# Nanobody design against an HTH arsR-type domain-containing protein

Target, an HTH arsR-type domain-containing protein from Actinomycetes: MDAARLAQILSALGSEPRLRIIASLETESTHVSELARRLGMSRPLLYQHLNRLEAARLIESGLEQLGESRVRKHYWVAPFQLEITPDHIVRLINQE

Starting nanobody binder, numbered sequentially along its chain: QVQLVESGGGSVQAGGSLRLSCAASGSIDSILVMGWFRQAPGKEREGVAALVTISGSTYYANSVKGRFTVSLDNAKNTVYLQMNSLKPEDTALYYCAATLIIRSSGLSPRYYSYWGQGTQVTVSA

All structures and outcomes here are computed predictions, untested by experiment.

## Step 1: D29→E, I54→Y, S55→Y, S105→G

Q: Do these changes improve complementarity with the target, compared with the template (the best design so far, initially the starting nanobody)?

A: No, predicted binding worsens greatly, and no reliable pose emerges. In the template's CDR2, I54 packs against target G62, L63, H74 and W76, and S55 against W76. Two bulky tyrosines may crowd this strand surface. Binder D29 and S105 only graze the target.

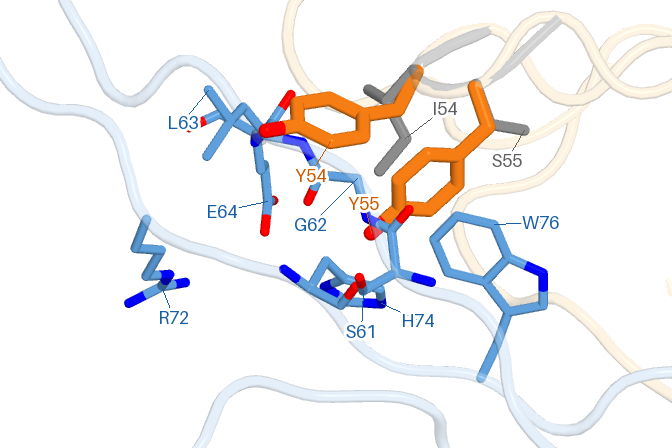
I54→Y and S55→Y overlaid on the template's pose near target G62, L63, H74 and W76, with old side chains gray, new ones orange and target residues blue. Only one of the repeated predictions is pictured each time, with dashes for its possible hydrogen bonds; the description keeps to bonds found in a majority of the models.

## Step 2: S57→N, I102→Q

Q: Can you tell whether S57→N with I102→Q damages the interface?

A: Yes, predicted binding suffers badly, with no dependable pose. Binder S57 hydrogen-bonds to target E60, while I102 in CDR3 rests on target W76 and bonds through its backbone to S29. Polar glutamine may suit the tryptophan less well, though either change could be responsible.

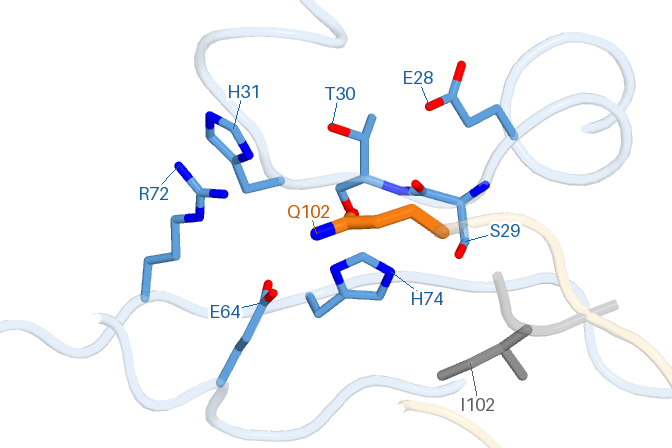
I102→Q overlaid on the template's pose near target S29 and H74.

## Step 3: S55→V, L100→S

Q: Do S55→V and L100→S bring stronger binding than the template's?

A: Yes, stronger binding is predicted, and this variant becomes the template. Binder V55 lies against target W76 as serine did, plausibly offering the ring a better nonpolar partner. Position 100 has no stable contact either way, and binder I54 loses target H74. Neither change can be credited alone.

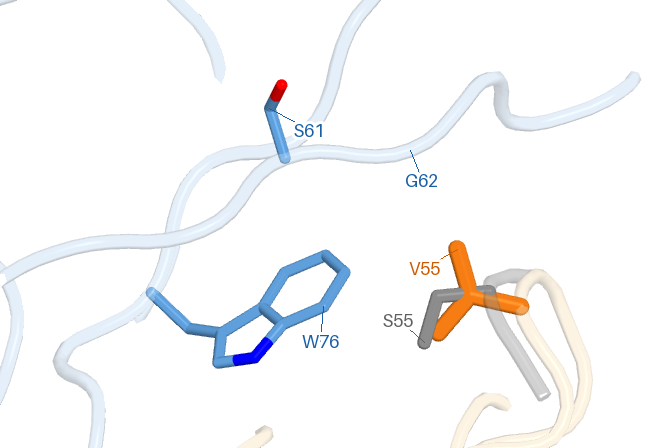
S55→V beside target S61, G62 and W76.

## Step 4: S104→G, R110→K

Q: Would the S104→G, R110→K variant bind more weakly or more strongly than the template?

A: Much more weakly, the prediction says. Binder S104 hydrogen-bonds to target E26 through both backbone and side chain and touches V77, whereas glycine only brushes E26 and P79. Binder R103 gains a salt bridge to E26 but loses its bond to target T27, and I101 leaves target E28. Position 110 makes no lasting contact, so losing serine's bonds is the likelier cause.

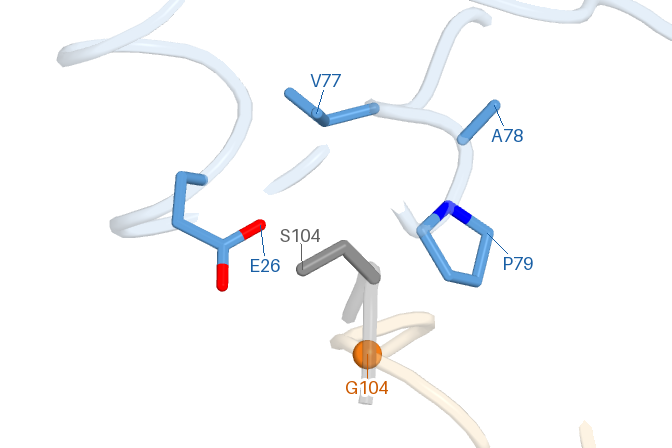
S104→G beside target E26, V77 and P79.

## Step 5: I54→L, I102→L

Q: Do I54→L and I102→L improve the fit to the target?

A: No, modelled binding falls sharply and the pose becomes uncertain. Both binder isoleucines touch target W76, with I54 also on G62 and L63, and I102 on H74. Leucine is just as nonpolar but branches farther from the backbone, so shape may matter at one or both sites.

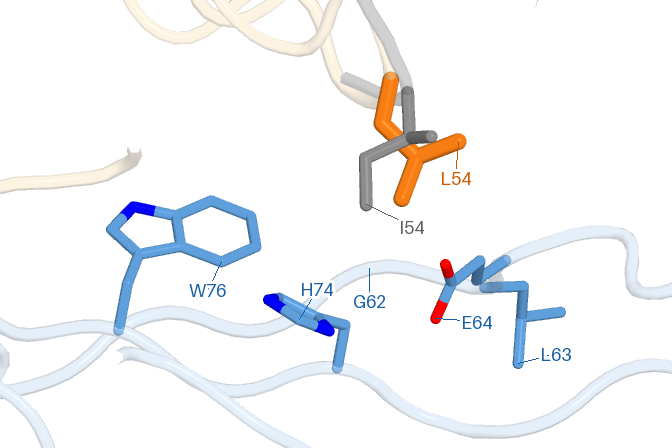
I54→L near target G62, L63 and W76.

## Step 6: I54→V, I101→M, I102→P, R103→M

Q: Can you say whether these changes harm the interface?

A: Yes, binding is expected to suffer heavily, and no placement is trustworthy. In the template, I101 packs on target E28 and R103 hydrogen-bonds to the backbone of target E26 and T27. Methionine cannot reproduce arginine's bonds, proline constrains the loop, and valine shortens side chain 54. Any of these could contribute.

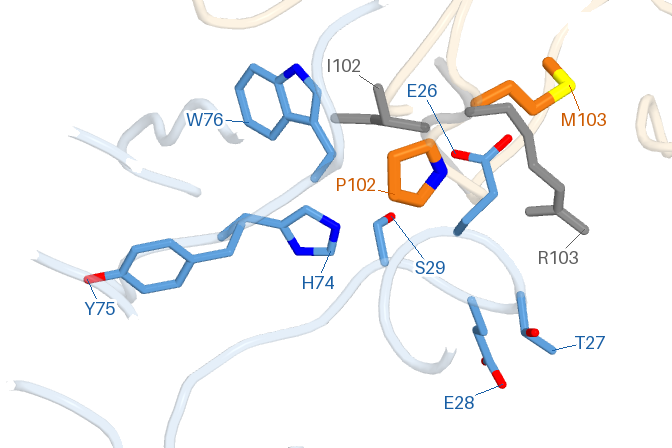
I102→P and R103→M overlaid on the template's pose near target E26, T27, S29 and W76.

## Step 7: V52→T, S104→P

Q: Do V52→T and S104→P yield tighter binding than the template's?

A: No, predicted binding weakens greatly, without a clear pose. Threonine puts a hydroxyl where binder V52 meets target W76. Proline has neither serine's hydroxyl nor its backbone NH, so it probably cannot keep the bonds to target E26.

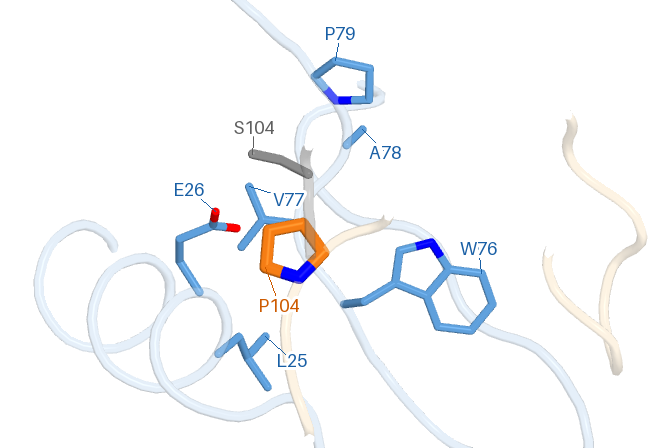
S104→P overlaid on the template's pose near target E26 and V77.

## Step 8: L32→V, I54→L, I101→D, S104→N

Q: Would this variant bind more weakly or more strongly than the template?

A: Far more weakly, by prediction, with its placement unresolved. Binder L32 in CDR1 reaches target E64 and H74, which valine may be too short to do. Aspartate at 101 would bring negative charge toward target E28. The changes at 54 and 104 also alter contact residues, so the cause stays open.

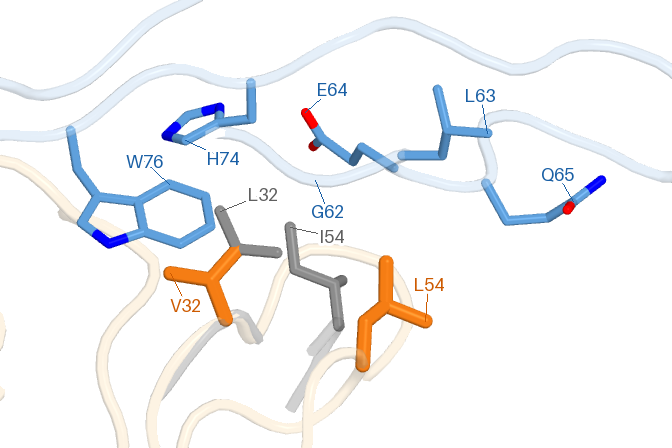
I54→L and L32→V overlaid on the template's pose near target L63, E64, H74 and W76.

## Step 9: G56→E, I101→L, I102→P, Y111→P

Q: Do these changes make the binder more complementary to the target?

A: No, computed binding is much worse, and the model settles on no pose. Binder G56 and Y111 lack stable contacts, but I101 and I102 meet target E28, S29, H74 and W76 between them. Two new prolines may distort CDR3.

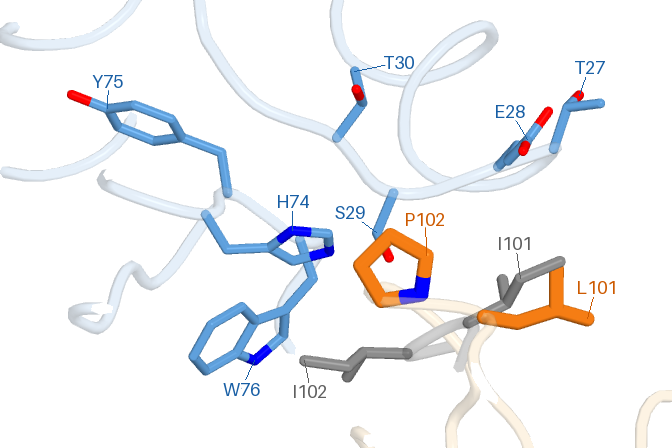
I102→P and I101→L overlaid on the template's pose near target E28, S29 and W76.

## Step 10: I28→T, G106→M, Y111→N, S113→A

Q: Can you tell whether these changes damage the interface?

A: No, they are predicted to benefit binding, and all four enter the template. None of the replaced binder residues holds a stable target contact. Of the new ones, only M106 reaches the target, grazing W76, while binder I102 loses target H74. These contacts do not explain the gain.

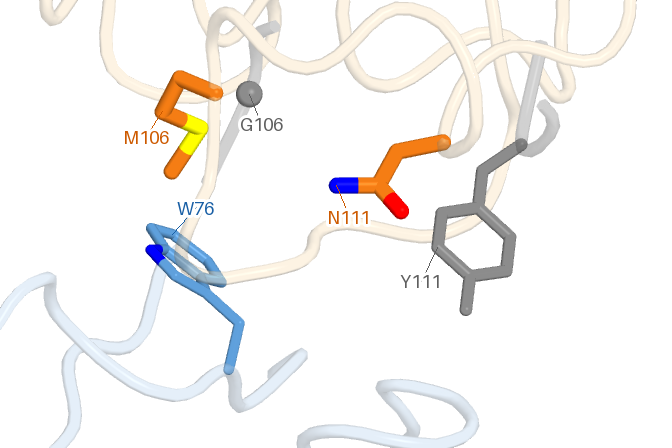
G106→M and Y111→N, shown with target W76.

## Step 11: V55→Y, I102→Y

Q: Do V55→Y and I102→Y strengthen binding relative to the template?

A: No, modelled binding weakens severely, leaving no credible pose. Binder V55 and I102 both lie against target W76. Tyrosine can stack with tryptophan, but there may be too little room here for the added rings.

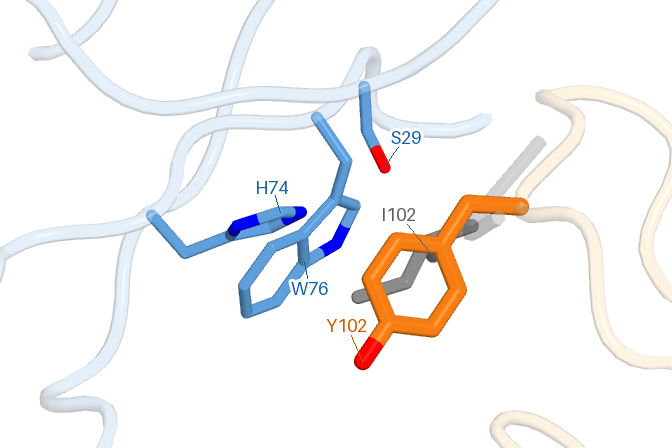
I102→Y near target S29, H74 and W76.

## Step 12: L32→F, I102→Q, R103→A, S105→R

Q: Would this variant hold the target more loosely or more tightly than the template?

A: Much more loosely, the model suggests, and its pose is undetermined. Alanine removes the binder side chain that bonds to target E26 and T27, glutamine again puts polarity by target W76, and phenylalanine adds bulk near target E64 and H74. Any attraction between binder R105 and E26 appears insufficient to compensate.

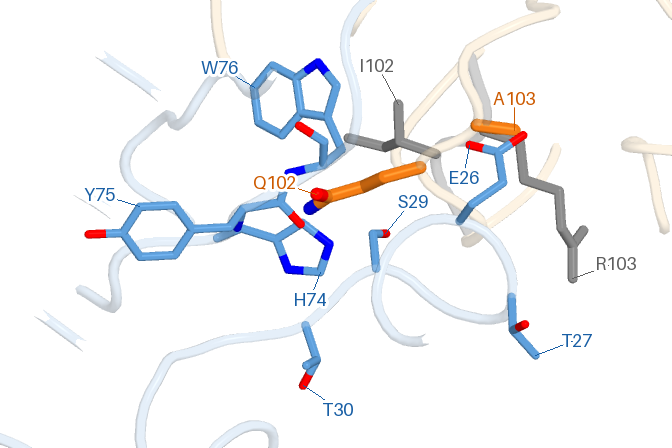
I102→Q and R103→A overlaid on the template's pose near target E26, T27, S29 and W76.

## Step 13: I54→L, I101→F, I102→M, R103→N

Q: Do these changes improve complementarity at the interface?

A: No, predicted binding worsens greatly. Binder L54 trades target G62, L63 and W76 for E64 and H74, and F101 loses target E28. M102 keeps target W76 but not the S29 bond, while N103 touches target E26 without arginine's bonds. Binder Y59 gains a hydrogen bond to target E60, apparently too little to offset these losses.

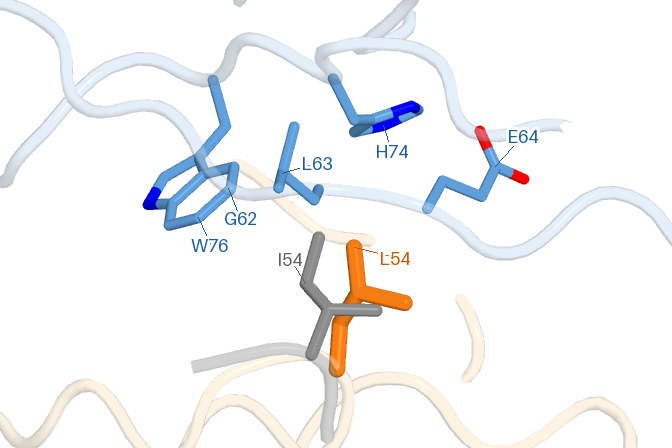
I54→L among target G62, L63, E64, H74 and W76.

## Step 14: I54→Y, S105→D

Q: Can you say whether I54→Y with S105→D harms the interface?

A: Yes, computed binding suffers badly. Binder Y54 spreads over target L63, E64, H74 and W76, and D105 sits near the like-charged target E26. Binder V55 and Y59 gain contacts, but L32 loses target H74, I101 loses E28, and I102 loses its S29 bond. Bulk, repulsion or both may displace the loops.

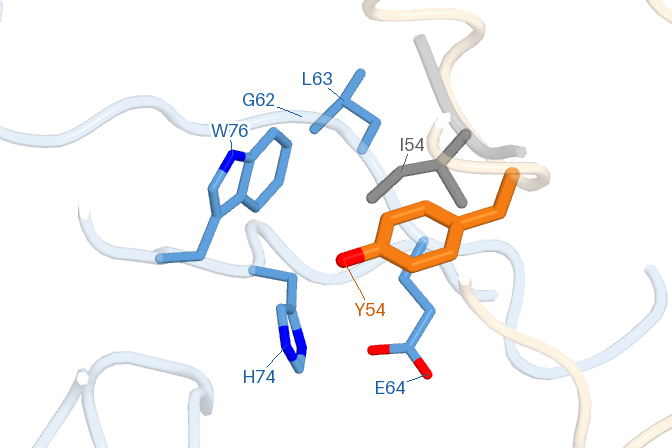
I54→Y among target L63, E64, H74 and W76.

## Step 15: V55→S, S104→G

Q: Do V55→S and S104→G bring stronger binding than the template's?

A: No, much weaker binding is predicted, despite new bonds from binder S57 and Y59 to target E60. Binder S55 still meets target W76, but G104 merely skims target E26, and R103 loses its hold on that residue. Together with step 4, this suggests that S104 is an anchor.

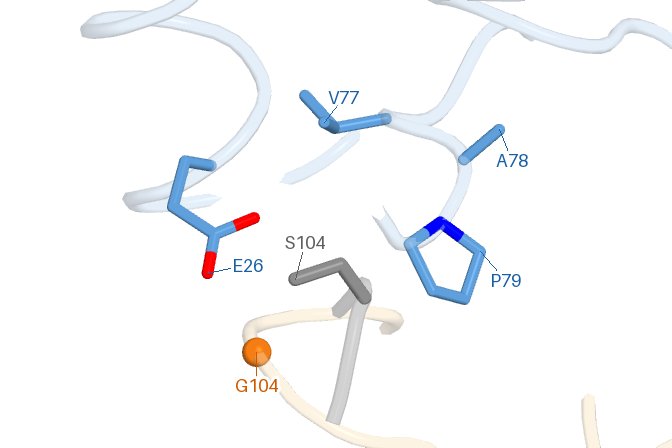
S104→G near target E26 and V77.

## Step 16: T99→S, S105→N

Q: Would the T99→S, S105→N variant bind more weakly or more strongly than the template?

A: More strongly, according to the prediction, so it becomes the template. Binder position 99 has no stable contact before or after, and N105 grazes target E26 just as serine did. The contacts leave the improvement unexplained.

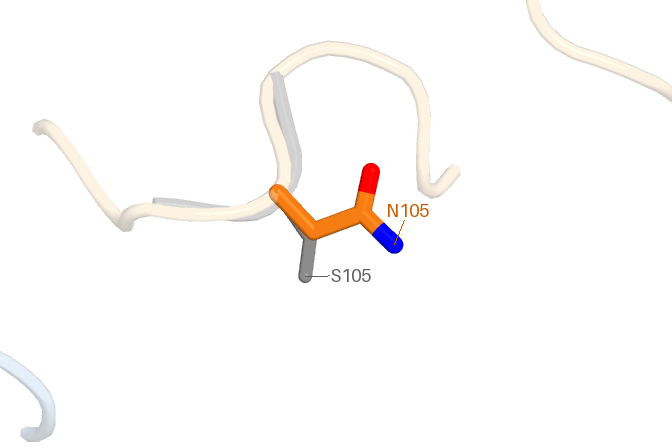
S105→N, with no target residue close enough to be drawn.

## Step 17: L32→V, Y59→T

Q: Do L32→V and Y59→T improve the fit to the target?

A: No, expected binding drops steeply, and the template stays. Both smaller side chains seem to fall short: binder V32 loses target E64 and H74, and T59 loses target P79. CDR2 also shifts its contacts, with V52 and I54 leaving target W76.

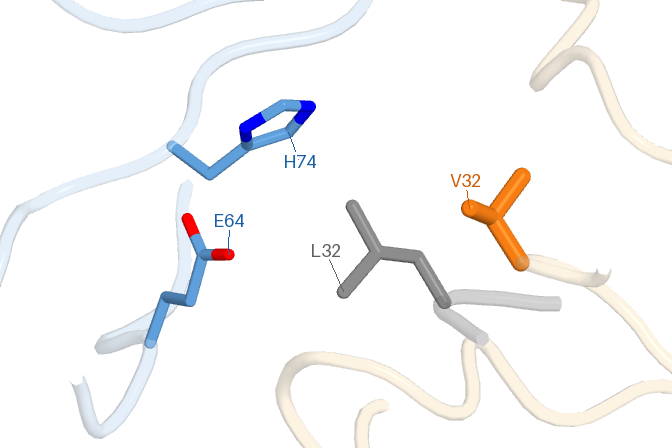
L32→V near target E64 and H74.

## The final design

The best design comes from step 16 and carries I28→T, S55→V, T99→S, L100→S, S105→N, G106→M, Y111→N and S113→A. It has a confidently modelled interface and is predicted to bind far better than the starting nanobody.

Final sequence: QVQLVESGGGSVQAGGSLRLSCAASGSTDSILVMGWFRQAPGKEREGVAALVTIVGSTYYANSVKGRFTVSLDNAKNTVYLQMNSLKPEDTALYYCAASSIIRSNMLSPRNYAYWGQGTQVTVSA

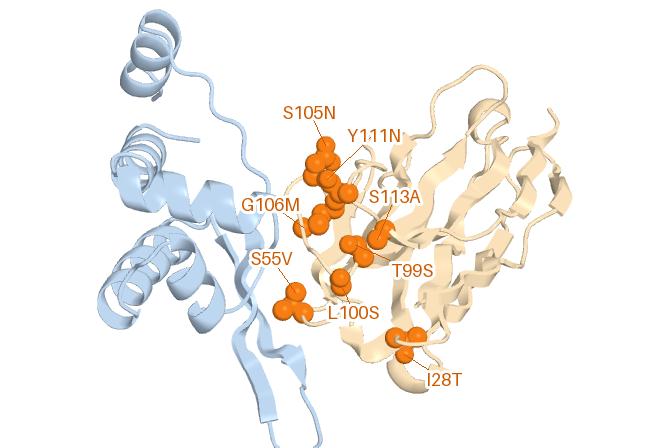
The whole final complex, with the target pale blue, the binder pale orange and side chains that differ from the start as orange spheres.

## What this target wants from a binder

The predictions favor compact nonpolar side chains around target W76: binder V52, I54, V55 and I102. Along target E26 to S29, they favor hydrogen bonds from binder S104, R103 and the I102 backbone, with I101 packed on E28. Binder L32 and Y59 appear to need their length to reach target E64 and H74, and P79, respectively.

Every step combines changes, so lessons about single positions are inferences. Still, each variant that replaces binder I54, I102 or S104 is predicted to bind far worse, even when the substitute is similar, while the gains come mostly with changes outside the main contacts. The predictions favor keeping that core and avoiding tyrosines at 54, 55 and 102, prolines in CDR3, and acidic side chains facing target E26 or E28.